Biochemist: The target is glutaredoxin: MTDAVQQRIADIVNGNDVVLFMKGTPLFPQCGFSSRAIAILEHLGVAYDSVDVLQDQAIRQGIKAFSDWPTIPQLYVKGEFVGGSDIMMEMYEAGELQQLMADQGVAAAN

The starting nanobody, numbered sequentially along its chain, is: EVQLVESGGGLVQPGGSLTLSCAASGSTSSIYRMAWYRQAPGKKRELVAGITNAGITGYMDSVKGRFTISRDNAKNSVYLQMNSLRAEDTAVYYCAAFVFFSPDDTPYWGQGTLVTVSS

Co-folded model of the target and the binder:
């Protein structure tokens, strides 16, 4: 059961270049931290996918164990955990998030 | 520092169609999401449709299949195509723009455009 959830999460993060696990959706974020994370990704102009953990409690519980990170949102780039809302903001302000996306060859949003 | 100008409202018969427009100006590079809200007399303002910079769209259930939100990046504009209009769609429609780094996630609002659906 727990192993199946971890495999589902692994499939999601390894099957998509940029994935944000969040509360809500990009159009209807359900907390300020998820809203900030979406705003950063939208401002970067990169293509991304999102997973609304409020619609899947197994994923909500499992993602915290998967990353060993206690909070939502969680950003993954090319299968690697990057951080939550505060880390994304710090990296963005320092130019590091922009550099990561460029270094990883992340596609521009349509 | 973002200005929003709505247009396209008017009187239309049930079953008719109308296209609303919202032109954004000023510091538009800070916008990450735009949306249409509506408010009927005596009712709370409600989200109708939204679109992100990445092109992700979403709709409230009662308008899904009838309304389409779209964007013209060259004109910094968003549009709401409203088809199969009903009396309950009568409202003032507001354009909203959500900006990057807003501390309370408060959007900029347009002044609104009235849509009246009347037999």
């Amino acid at each position: 059961m727990t192993d199946a959830v971890q495999q589902r999460i692994a499939d999601i993060v390894n099957g998509n270049d940029v994935v944000l696990f969040m509360k809500g959706t990009p159009l209807f974020p359900q907390c300020g931290f998820s809203s900030r994370a979406i705003a950063i990704l939208e401002h970067l102009g990169v293509a991304y996918d999102s997973v609304d953990v409020l619609q899947d409690q197994a994923i909500r519980q499992g993602i915290k164990a998967f990353s060993d990170w206690p909070t939502i949102p969680q950003l993954y780039v090319k299968g690697e955990f990057v951080g939550g809302s505060d880390i994304m903001m710090e990296m963005y302000e320092a130019g590091e998030l922009q550099q990561l996306m460029a270094d990883q060859g992340v596609a521009a949003a349509n | 520092e973002v200005q929003l100008v709505e247009s396209g409202g008017g009187l239309v018969q049930p079953g008719g169609s109308l296209t609303l427009s919202c032109a954004a100006s000023g510091s538009t590079s800070s916008i990450y999401r735009m949306a249409w809200y509506r408010q009927a007399p005596g009712k709370k303002r409600e989200l109708v449709a939204g679109i992100t910079n990445a092109g992700i769209t979403g709709y409230m259930d009662s308008v899904k299949g009838r309304f389409t939100i779209s964007r013209d990046n060259a004109k910094n504009s968003v549009y709401l195509q409203m088809n199969s209009l009903r009396a309950e769609d009568t409202a003032v429609y507001y354009c909203a723009a959500f900006v990057f780094f807003s501390p309370d996630d408060t959007p900029y609002w347009g002044q609104g455009t009235l849509v009246t659906v009347s037999s």

Structural biologist: Every structure and outcome here is a computed prediction rather than a measurement.

Biochemist: Tell me if the nanobody swap G50S compromises binding.

Structural biologist: Yes, predicted binding is compromised. G50, in CDR2, only grazes the target's L27. Serine gives no reliable pose, so I can only infer that there is little room for a side chain. The starting design remains the parent sequence.

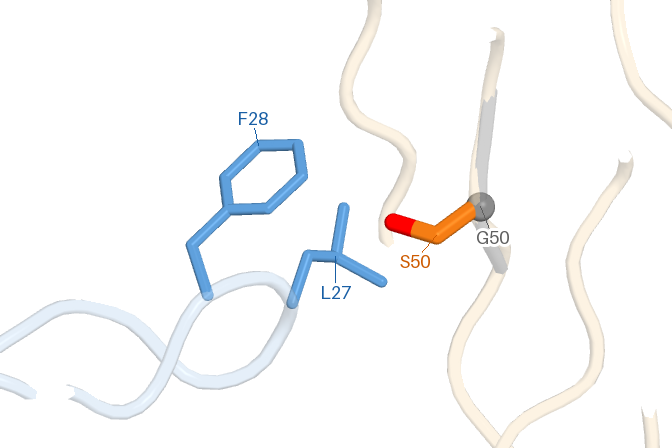
G50S, overlaid on the parent pose, with the old side chain gray, the new one orange and target L27 and F28 blue. Dashes in these pictures mark polar contacts in a single prediction; the text goes by what most predictions agree on, which may be fewer bonds.

Biochemist: Does I56R undermine what the parent sequence already does well?

Structural biologist: No, it is predicted to keep pace, though it isn't adopted. I56 in CDR2 rests against target P26, L27 and Y48. Arginine's placement is uncertain, but isoleucine seems not to be essential.

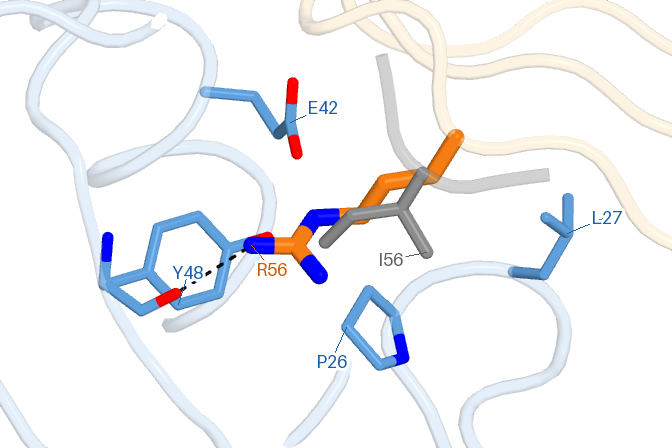
I56R beside target P26, L27, E42 and Y48.

Biochemist: How does R33S+G58H compare with the parent sequence in affinity?

Structural biologist: It falls short in the prediction. R33 in CDR1 hydrogen-bonds to the backbone of target L27 and lies against L27 and P29, while G58 in CDR2 just brushes L27. Losing arginine's reach may matter, but the variant's pose is unclear and either swap could be responsible.

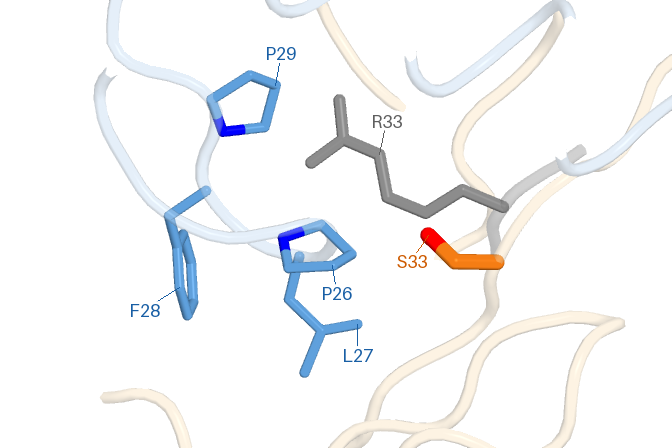
R33S with target P26, L27, F28 and P29.

Biochemist: Does D105H leave affinity intact?

Structural biologist: No, predicted affinity drops. D105 in CDR3 hydrogen-bonds to S35 on a target helix. Histidine cannot be placed with confidence; its larger, mostly neutral ring may be a poorer partner for that hydroxyl.

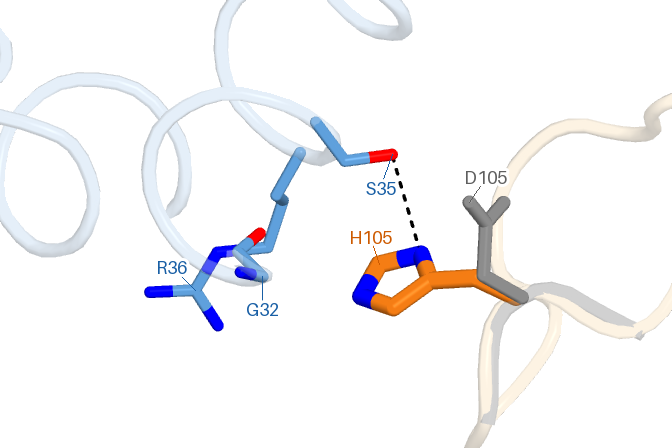
D105H near target G32, S35 and R36.

Biochemist: Would Y32R+N53D be a stronger or a weaker candidate?

Structural biologist: Weaker, the prediction suggests. Y32 in CDR1 hydrogen-bonds to target S35 and covers I38, A39 and E42. The binder's N53, in CDR2, touches E42 and bonds to it through its own backbone. With no dependable pose, both the lost ring and a new negative charge near E42 are suspects.

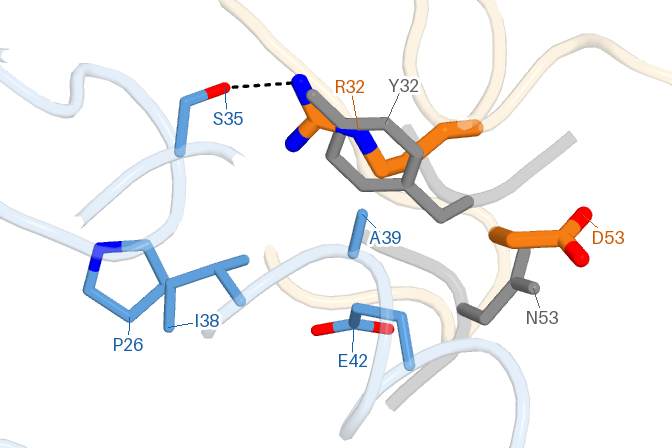
Y32R+N53D with target S35, I38, A39 and E42.

Biochemist: Should I expect T52Y+A54H to boost binding?

Structural biologist: No, expect a decline. In CDR2, T52 nestles against target P26, L27 and E42, and both it and the backbone of A54 hydrogen-bond to E42. Larger rings might crowd that arrangement, though the variant has no settled pose and the swaps cannot be separated.

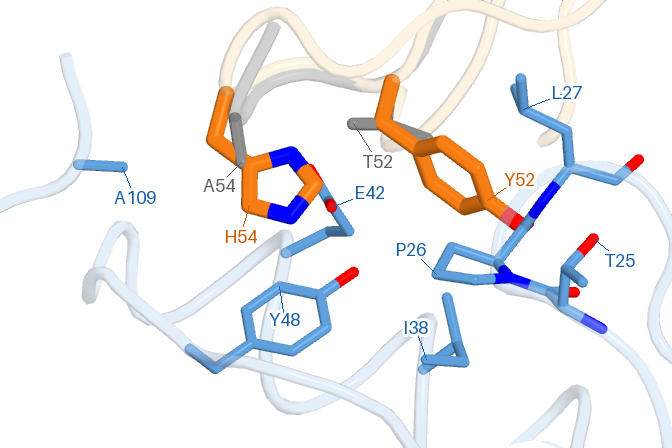
T52Y+A54H, overlaid on the parent pose, with target P26, L27, E42 and Y48.

Biochemist: Tell me if G50D compromises binding.

Structural biologist: Yes, modelled binding suffers. Glycine's light touch on target L27 gives way to an uncertain pose, as with serine. Both results fit a tight space, and aspartate would also bring charge beside a nonpolar side chain.

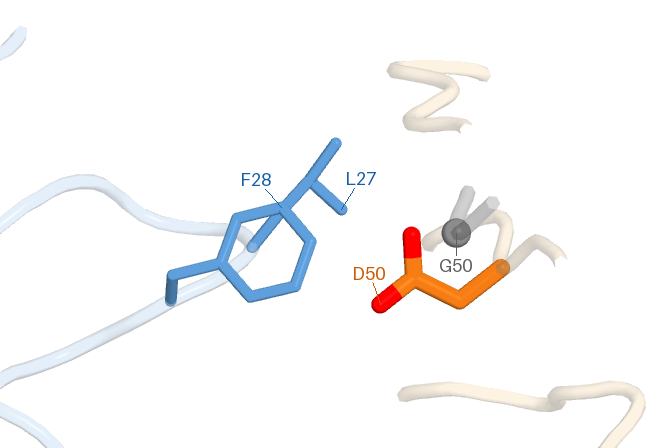
G50D beside target L27 and F28.

Biochemist: Does G58W undermine the parent sequence?

Structural biologist: Yes, it undermines predicted binding. G58 hardly reaches target L27, and tryptophan yields no trustworthy pose. Its double ring may be too much to accommodate beside that loop.

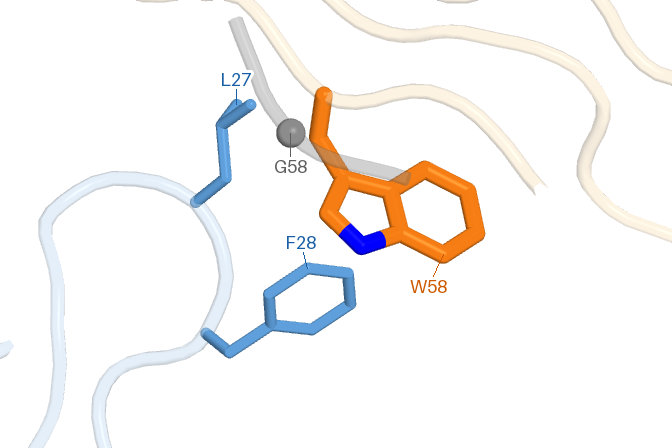
G58W next to target L27 and F28.

Biochemist: How does S30Q compare in affinity?

Structural biologist: Its computed affinity closely matches the parent sequence. Neither serine nor glutamine at this CDR1 position makes a lasting contact with the target, which probably explains the indifference. S30 stays.

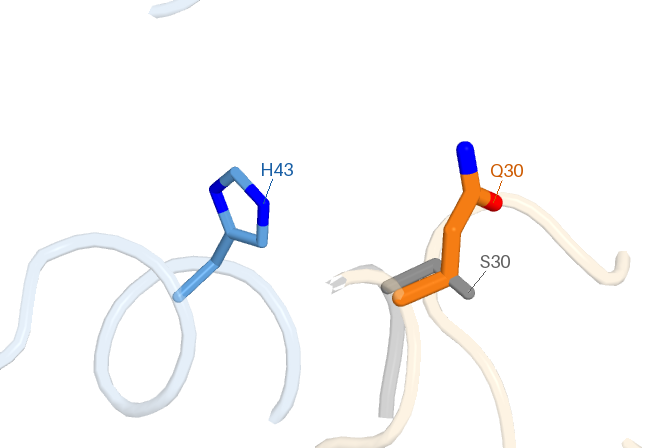
S30Q with target H43.

Biochemist: Does N53L leave affinity intact?

Structural biologist: Predicted affinity actually increases, and N53L enters the parent sequence. Like asparagine, leucine lies against target E42 and hydrogen-bonds to it through the binder backbone, so the contacts don't explain the gain. A nonpolar side chain may sit better along glutamate's methylene groups.

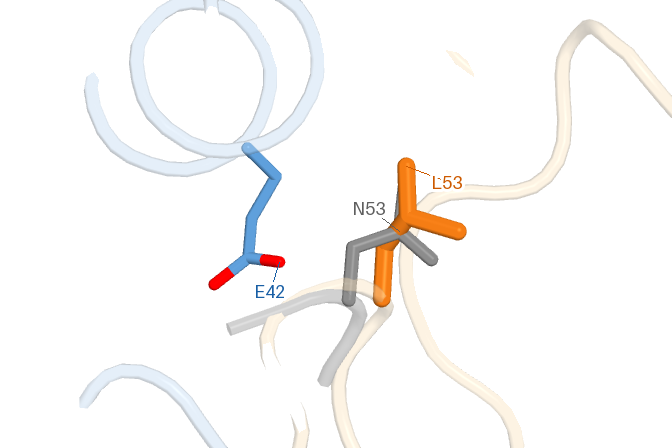
N53L beside target E42.

Biochemist: Would L53D make a stronger or a weaker candidate?

Structural biologist: Far weaker, by the prediction. Leucine's packing and backbone bond with target E42 are replaced by an unreliable pose. Repulsion between aspartate and that glutamate is a plausible cause, since uncharged asparagine and leucine are both accommodated.

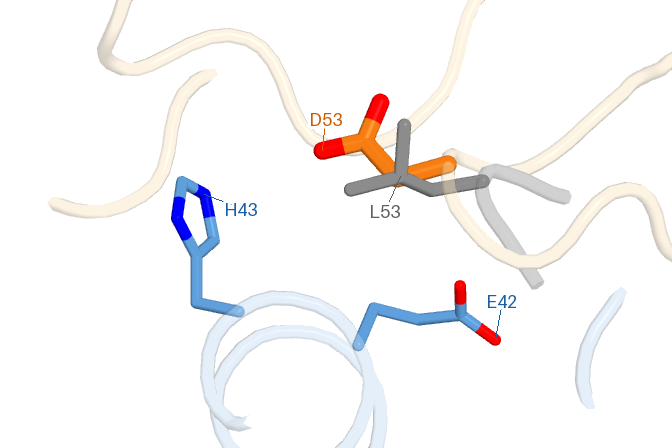
L53D with target E42 and H43.

Biochemist: Should I expect Y32T+G50S to boost binding?

Structural biologist: No, expect a steep decline. Y32 bonds to target S35 and spans I38, A39 and E42, a stretch threonine is probably too short to cover, while G50 skims target L27. No convincing pose emerges. G50S is unfavorable alone in the first step, so the loss cannot be pinned wholly on Y32T.

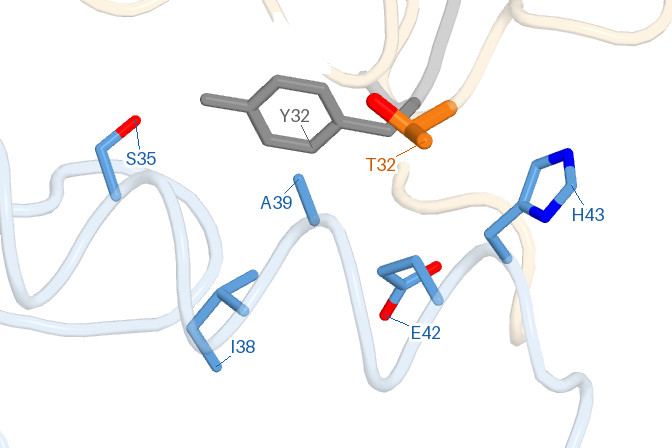
Y32T with target S35, I38, A39 and E42.

Biochemist: Tell me if A54N+G58F compromises binding.

Structural biologist: Yes, predicted binding is compromised. The backbone of A54 bonds to target E42 and N110; asparagine keeps only the E42 bond and adds packing against E42 and A109. Phenylalanine leans on target L27, which glycine scarcely meets. These contacts don't clearly explain the loss or single out either swap.

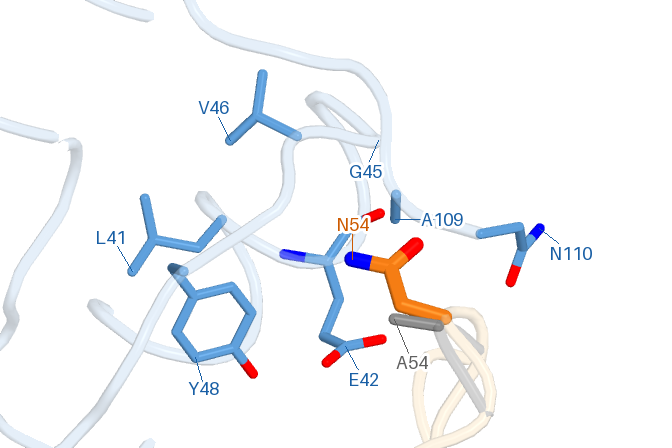
A54N among target E42, G45, A109 and N110.

Biochemist: Does R33F+G58L undermine what the parent sequence does well?

Structural biologist: Yes, severely, in the prediction. Phenylalanine's side chain cannot supply R33's hydrogen bond to the target L27 backbone, and leucine adds bulk where G58 only grazes L27. Either could contribute, and the pose is too uncertain to say whether packing against target L27 and P29 survives.

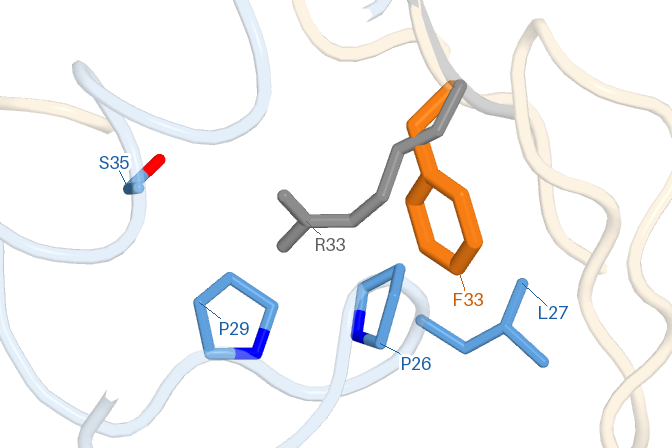
R33F, overlaid on the parent pose, with target P26, L27, P29 and S35.

Biochemist: How does A54L compare with the parent sequence?

Structural biologist: It is predicted to outperform it, and is carried forward with N53L. Leucine keeps alanine's backbone bond to target E42, drops the one to N110, and settles against E42, G45 and A109. Elsewhere, binder L53 gains contact with target H43, while binder Y32 loses its bond to S35. The added packing presumably outweighs the lost bonds.

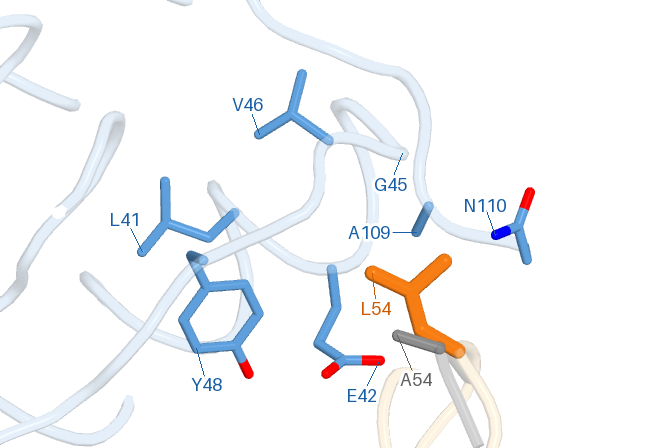
A54L among target E42, G45, A109 and N110.

Biochemist: Does Y32L leave affinity intact?

Structural biologist: No, computed affinity drops sharply. Tyrosine here covers target I38 and A39, whereas leucine meets A39 and E42. Binder F101 picks up target R36, but binder L53 loses target H43, and F100 in CDR3 loses target I40 and M89. The tyrosine ring may therefore help seat the neighboring loops too.

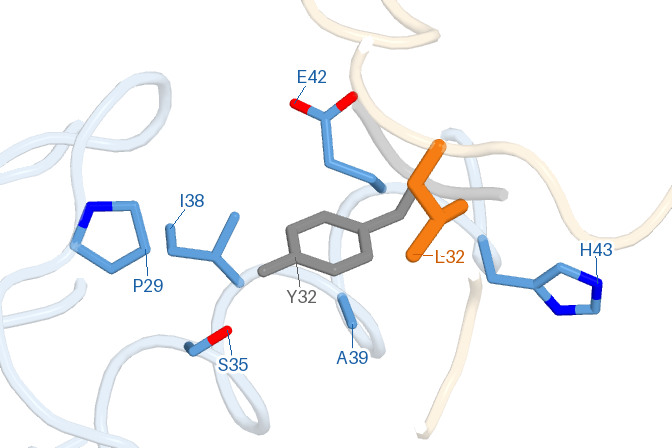
Y32L with target I38, A39, E42 and H43.

Biochemist: Would I56K+P103L be a stronger or a weaker candidate?

Structural biologist: Stronger, the prediction suggests, and both swaps are kept. Lysine retains isoleucine's contacts with target P26 and Y48, gives up L27, and adds a hydrogen bond to the Y48 backbone. In CDR3, P103 has no persistent contact, while leucine reaches target F33 and R36. The new bond or the new packing could be responsible, and this step doesn't separate them.

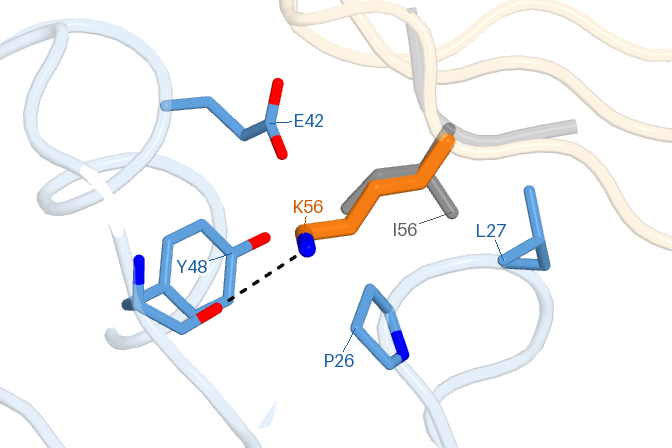
I56K beside target P26, L27, E42 and Y48.

Biochemist: Which design is best overall?

Structural biologist: N53L+A54L+I56K+P103L, which is predicted to bind far better than the start, with moderate confidence in its modelled interface: EVQLVESGGGLVQPGGSLTLSCAASGSTSSIYRMAWYRQAPGKKRELVAGITLLGKTGYMDSVKGRFTISRDNAKNSVYLQMNSLRAEDTAVYYCAAFVFFSLDDTPYWGQGTLVTVSS

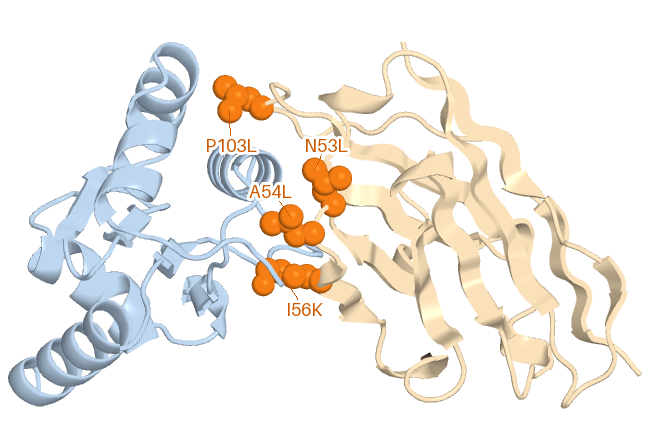
The whole final complex, with the target pale blue, the binder pale orange and side chains that differ from the start as orange spheres.

Biochemist: What does this target want from a binder?

Structural biologist: The predictions favor covering the target helix from S35 to H43 while holding the loop from P26 to P29. On the helix, they favor tyrosine at binder position 32, beside F100 and F101, which reach target M89 but are never varied. Aspartate is preferred to histidine at 105, near target S35. The loop is met by framework L47, by R33 with its hydrogen bond, and by small, polar T52, which also bonds to target E42, though R33 and T52 are changed only in paired swaps.

Around target E42, the predictions favor leucines at binder positions 53 and 54, which offer nonpolar surface while keeping their backbone bonds. K56 and L103 are favored as a pair. They argue against an acidic residue at 53, a smaller side chain in place of Y32, and replacing the glycines at 50 and 58 beside target L27.